Substitutions in a minibinder against a winged helix-turn-helix regulator

The starting design was a helical minibinder of 69 residues, seated mainly through its third helix on a winged helix-turn-helix transcriptional regulator from Hyphomicrobiales. Every structure and binding outcome here was computed, and none was measured.

Target sequence: MGEKDQPRPLTTSRPALLSEGSDYVFREMIRELVDFAGRLQEIREAIARAMGLTPPQYNILMTLSQMGGDVTVTDLADRLRVSVPFIVTETRRLDTLGLLEKRGDPVDRRRVNLVLTQQALTALNDIAPLQVRVNDILFQTLGGRDLKSISRVTHGLLGSCDDALNEALAGGQPGR

Starting binder: MSIEDYPFEIAKKAYLEKVAKGLDESDRDKLFDKYMKLAKSNEEVTELVVDEFIELFNYFWEKGDDYFN

Predicted complex (target, then binder):
Amino acid sequence: MGEKDQPRPLTTSRPALLSEGSDYVFREMIRELVDFAGRLQEIREAIARAMGLTPPQYNILMTLSQMGGDVTVTDLADRLRVSVPFIVTETRRLDTLGLLEKRGDPVDRRRVNLVLTQQALTALNDIAPLQVRVNDILFQTLGGRDLKSISRVTHGLLGSCDDALNEALAGGQPGR
Amino acid sequence: MSIEDYPFEIAKKAYLEKVAKGLDESDRDKLFDKYMKLAKSNEEVTELVVDEFIELFNYFWEKGDDYFN
């Protein structure tokens, strides 16, 4: 642990995020999360390329495989936090590759459902051993309690993202 | 227009008419049917083009102001 950076201003006022009055551990946690997110993205891009897919296409297939039936592009775009026109374009490309079908709803003419093809399910199954090997290396220090804690913590943090972003864009209005 | 742009451009035209005429929910089905017929006028890629038009029409109806402005 390096020497404290007094008298620099703290980056949080919450005592839970301070260690003996210092925000050093908190600042390092943020830096490491950003670095890990970038490295995780690089790894996921490599897996996507092994399937012959772009990262968005890979992410779409993985996400659809986890969602229930009756998924629309709006549902998918909301889950992935991207625009609907972007998802329309990427799902068209997946349809052309034979990995996805768009099916009109027999009852609601204004509804289109996204369905993974058998080819997509096979491709996801074929890449699974690589995903296992990569994840077992990357997360080798992660225990089951850590997984549950990280899952809970990240879910909560994601829930705060919009308010935090709005506060930053507004120039730091008090009361957050 | 290229076949890849066709559904987007048709859905955009529908959105622009909605705005220009001040259409609301009671007009939605009529507007949808009008532009669905236009989308279907290209027989070569009808099913995929139609599905994408539907997806984009719905999105622009709800979020077009945010998307285009």

Binder helix 3 lay across the target's helical residues V84, P85, V88 and R92 and its strand residues K102 and V112. Helix 2 faced the target's loop arginines, R109 and R110, while E4 in helix 1 reached target R92.

Round 1. With F32G/E52F in place, the binder was predicted to fall far short of the starting design, and it could not be placed reliably. F32 had rested against target R109 and R110, while E52 had formed salt bridges with target R92 and K102. Glycine removes the ring and phenylalanine the charge, so either could have been responsible.

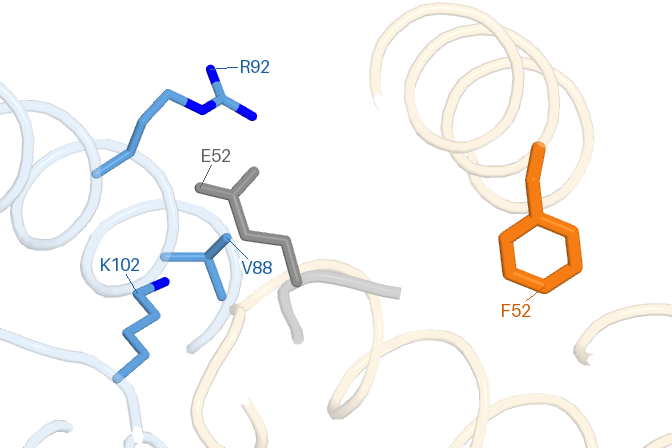
E52F overlaid on the earlier pose, with the old side chain gray, the new one orange, and target V88, R92 and K102 blue. Each close-up shows one of several predicted models, with close polar atoms joined by dashes; the discussion ignores those that don't recur across predictions.

Round 2. The F32E/Y59W variant lost predicted affinity, and its position became uncertain. Glutamate offered charge to the target's loop arginines but gave up the flat ring of F32. Tryptophan may have been too large for the place Y59 held against target V84 and P85.

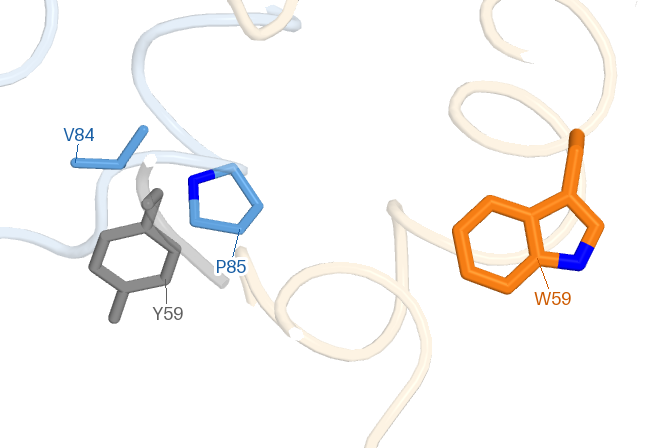
Y59W overlaid on the earlier pose, with target V84 and P85.

Round 3. The modelled consequence of E4D/Y59N was greatly weakened binding, without a dependable pose. E4 had touched target R92 and made a backbone hydrogen bond with it. Aspartate shortened that side chain, while small, polar asparagine probably covered target V84 and P85 poorly.

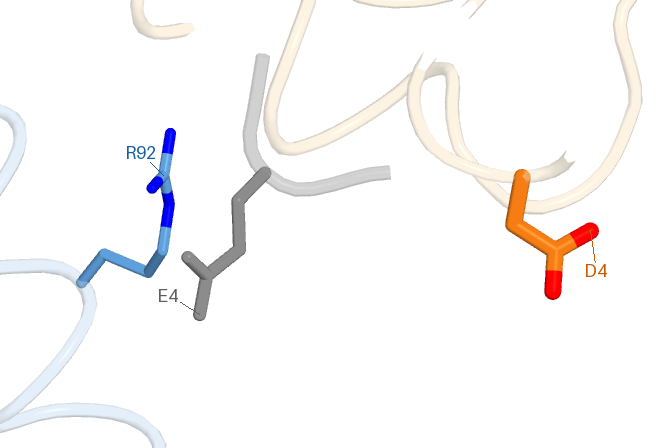
E4D overlaid on the earlier pose, with target R92.

Round 4. For D51H/E55R, binding was expected to fall sharply, and no clear arrangement emerged. Both original residues had touched target K102 and V112, with E55 forming a salt bridge to the lysine. Arginine would put like charges together there, though histidine may also have contributed.

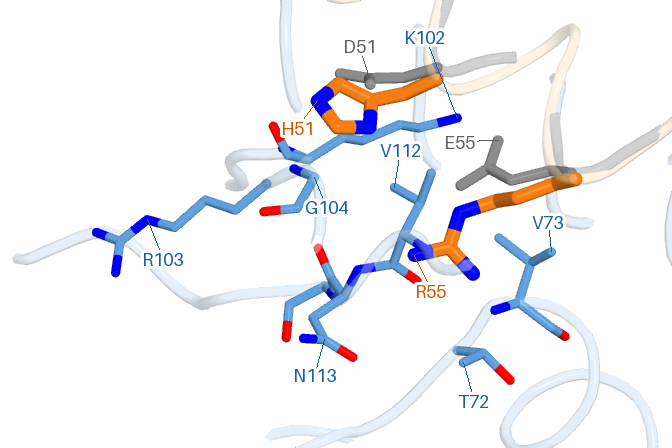
D51H/E55R overlaid on the earlier pose, with target residues including V73, K102 and V112.

Round 5. The predicted interaction between the target and the F8R/E52D variant was essentially unaffected. D52 kept the salt bridges to target R92 and K102, and binder E55 gained contact with target V88. Position 8 stayed peripheral, with arginine only grazing target P85 and T89. The starting design remained the current lead.

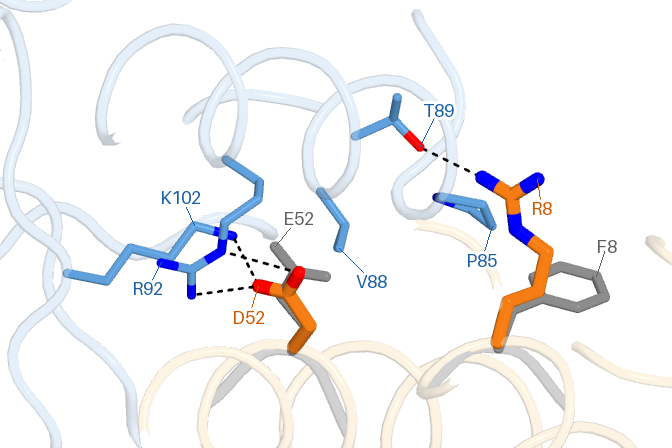
F8R/E52D with target P85, V88, T89, R92 and K102.

Round 6. Against F32Y/L56I, the current lead was predicted to be the better binder, and the variant's placement was unreliable. Tyrosine added a hydroxyl to the ring facing the target's loop. Isoleucine branches closer to the backbone than leucine, which may have spoiled the fit of position 56 against target P85 and V88.

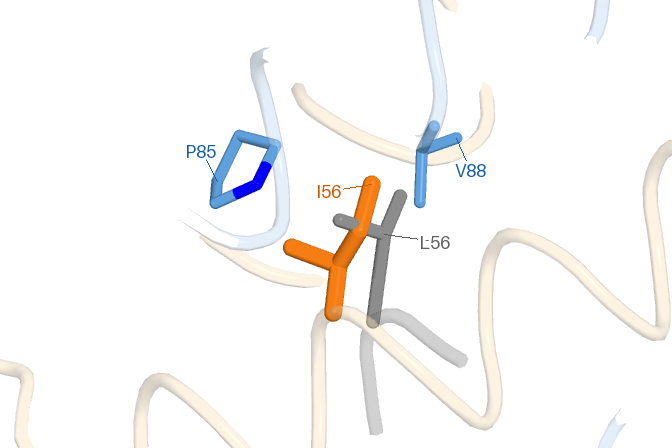
L56I with target P85 and V88.

Round 7. With A39L/V50E in place, the binder was predicted to outbind the current lead, and it took over. Neither position touched the target consistently before or after, so contacts did not explain the gain. Leucine and glutamate both favor helices, which might have steadied the binder's fold.

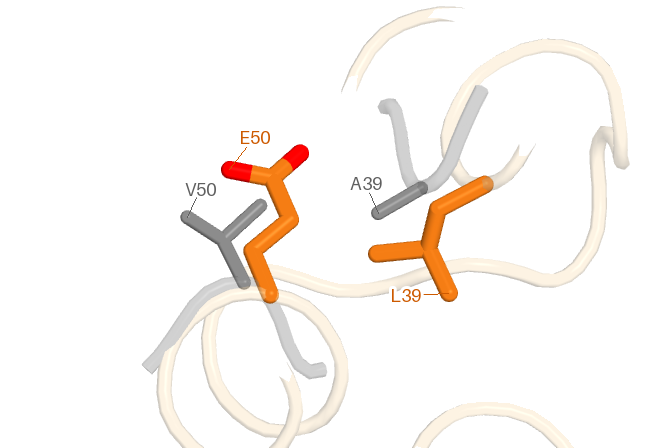
A39L/V50E, with no target residue close enough to be drawn.

Round 8. The E43P/Y59F variant gained predicted affinity and became the current lead. F59 covered target V84 and P85 as tyrosine had, and a ring without a hydroxyl plausibly suited that nonpolar patch. P43 lay in a binder loop with no lasting target contact and might have stiffened it, so the credit could not be assigned.

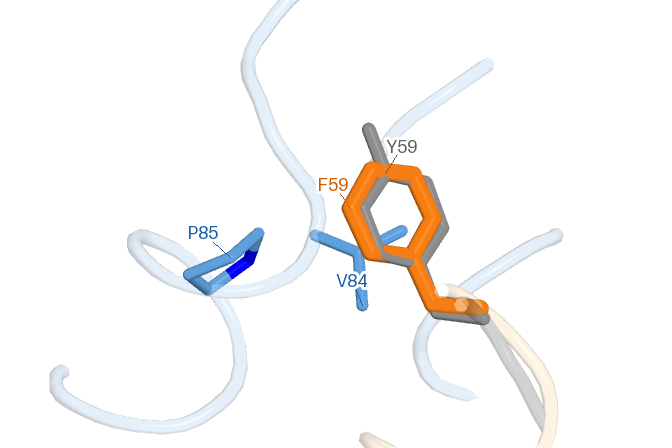
Y59F with target V84 and P85.

Round 9. E52Y/I54E resulted in much weaker modelled binding and left the pose unresolved. Tyrosine could not reproduce the salt bridge from E52 to target R92. Glutamate at 54 put a charge where isoleucine had made nonpolar contact with target R110 and V112.

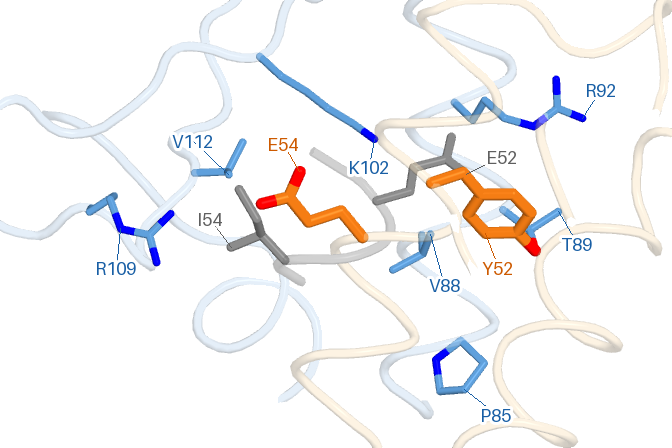
E52Y/I54E with target residues including V88, R92 and V112.

Round 10. For F8V/E55Y, expected binding dropped steeply, and the binder found no reliable seat. F8 had touched target P85 in the current lead, and valine has less reach. Tyrosine removed the charge that paired E55 with target K102 and may have crowded target V73 and V112.

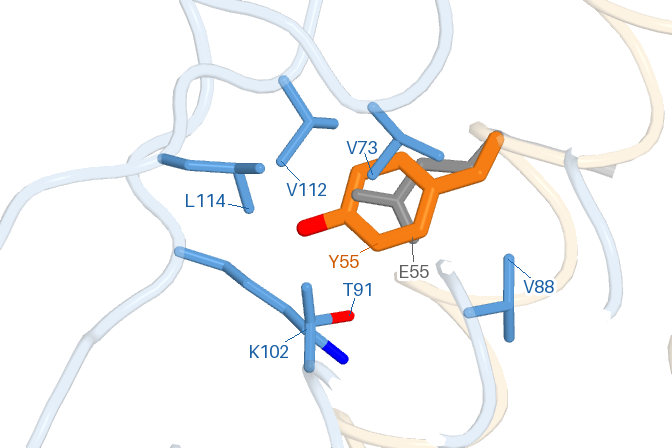
E55Y with target residues including V73, K102 and V112.

Round 11. The computed interaction with the Y15W/E52D variant suffered badly, and its geometry was uncertain. Y15 had made no regular target contact, while E52 had paired with target R92. Since E52D was tolerated in round 5, the tryptophan may have disturbed the fold, or the shorter acid may have suited this lead less well.

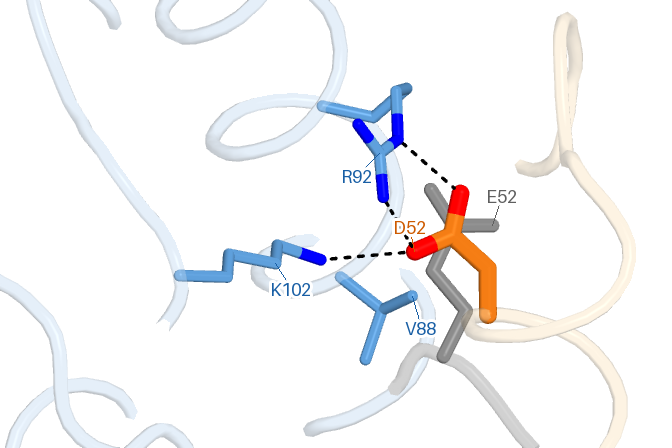
E52D with target V88, R92 and K102.

Round 12. Set beside R28Q/E52V, the current lead was by far the better predicted binder. The variant had no trustworthy pose. Glutamine removed a positive charge near target R110, which should ease repulsion, but valine gave up the salt bridge to target R92 and is also less comfortable in a helix.

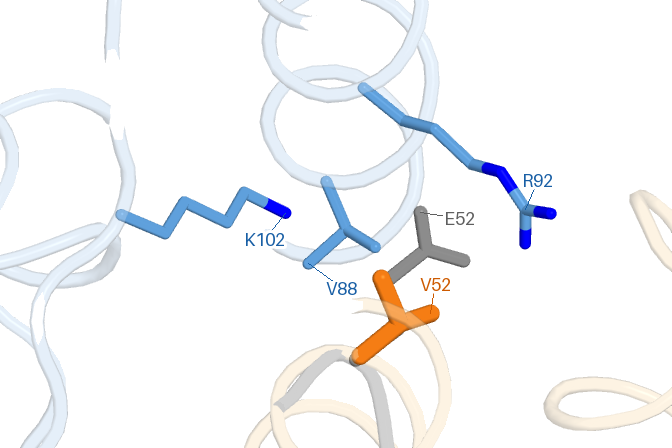
E52V with target V88, R92 and K102.

Round 13. With D33S/N58F in place, the binder was predicted to underperform the current lead by a wide margin. S33 lost the salt bridge to target R109. F58 leaned on target R110 but could not make the hydrogen bond N58 had formed with its backbone, and binder E25 lost a salt bridge to that arginine too. Nonpolar contact seemed a poor replacement for this polar network.

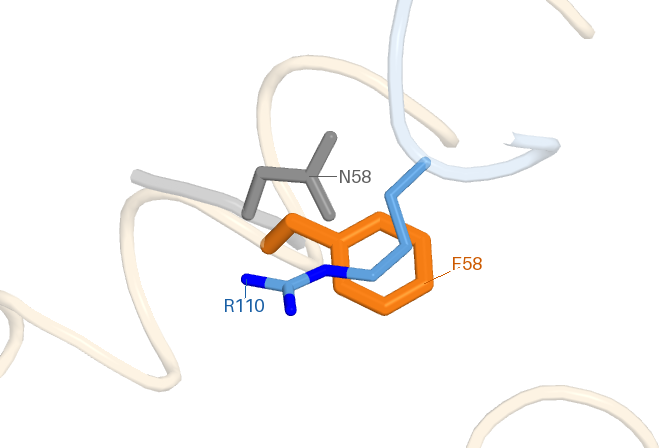
N58F with target R110.

Round 14. The F32Y/E55M variant lost a great deal of predicted affinity. M55 kept contact with target V73, K102 and V112 and added V88, but lost the salt bridge to K102, which binder E52 picked up. Binder D51 lost contact with that lysine, and the ring at 32 shifted from target R109 to R110. Charge at 55 may have mattered more than coverage, although F32Y had also featured in the loss in round 6.

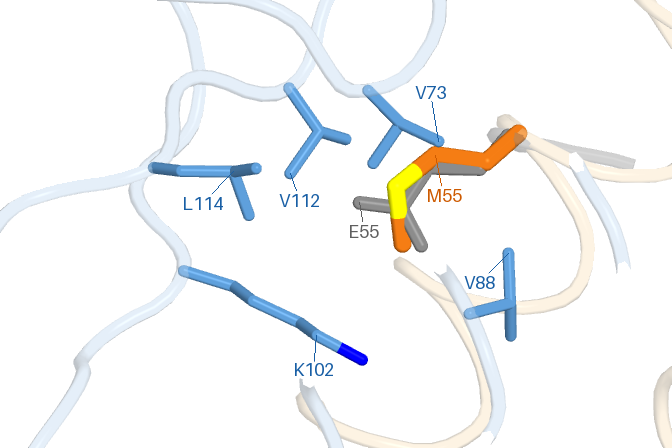
E55M with target V73, V88, K102, V112 and L114.

Round 15. The predicted consequence of D33E/F59L was severely weakened binding, with no settled pose. Glutamate kept the charge facing target R109 but changed its reach. Leucine stayed nonpolar yet lacked the flat ring that had covered target V84 and P85, so shape may have mattered at either position.

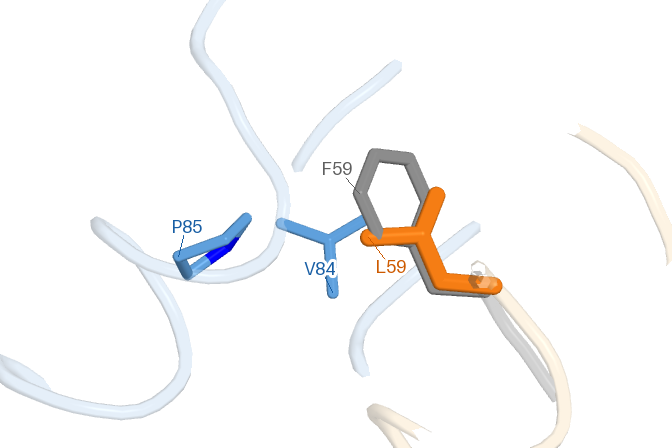
F59L with target V84 and P85.

Round 16. For E4I/D51F, binding was expected to rise greatly, and the variant became the current lead. F51 kept the contacts with target K102 and V112 and extended along the strand to R103 and G104. I4 lost the backbone hydrogen bond and only brushed target R92. The ring's broader coverage was the likelier cause, though neither substitution was tested alone.

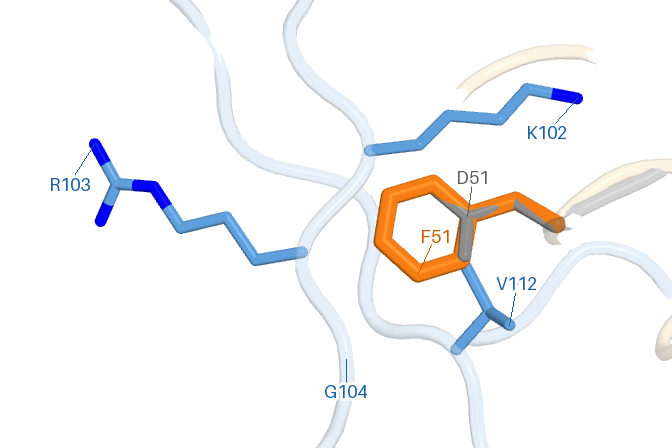
D51F with target K102, R103, G104 and V112.

Round 17. The modelled interaction with the E55Y/L56F variant suffered heavily, and the binder could not be positioned with confidence. Tyrosine again removed the salt bridge to target K102, while phenylalanine added bulk against target P85 and V88. Adjacent rings may have been too much for this part of the interface.

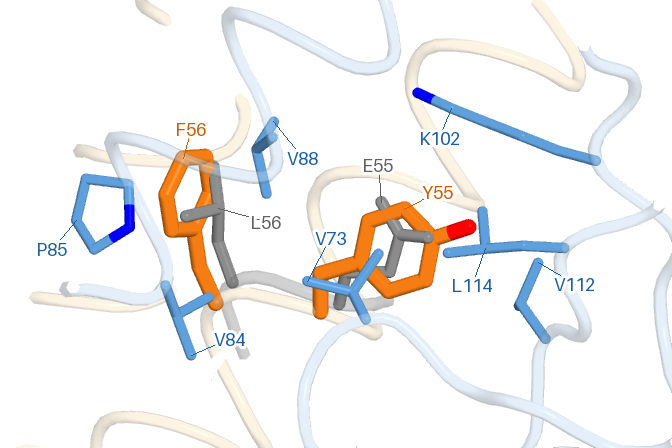
E55Y/L56F with target residues including P85, V88 and K102.

The best design overall came from round 16 and carried E4I/A39L/E43P/V50E/D51F/Y59F. Its interface was modelled with confidence, and it was predicted to bind far better than the start.

Final binder: MSIIDYPFEIAKKAYLEKVAKGLDESDRDKLFDKYMKLLKSNPEVTELVEFEFIELFNFFWEKGDDYFN

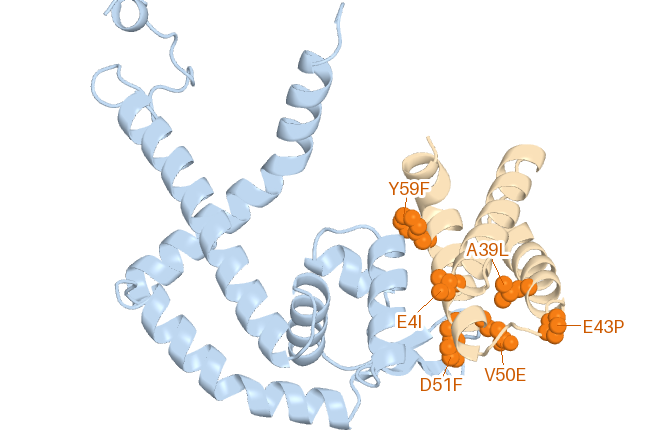
The final complex, with the target pale blue, the binder pale orange and side chains that differ from the start as orange spheres.

Because substitutions came in pairs, the preferences at single positions are inferences. On binder helix 3, the predictions favored acids at 52 and 55, ideally glutamates, facing target R92 and K102. They favored nonpolar side chains around these: phenylalanine at 51 along the target's strand, phenylalanine at 59 over target V84 and P85, and the original I54 and L56. Binder L48 and Y67 also touched the target but were never varied. Against the target's R109 and R110 loop, the favored design kept the acids D29 and D33, the ring of F32 and the backbone hydrogen bond from N58.

The predictions argued against removing the negative charge at 52 or 55, trading the polar loop contacts for bulk, or replacing the ring at 59 with a larger ring or a nonaromatic side chain. Even conservative changes at 32, 33 and 56 appeared only in variants with weaker predicted binding.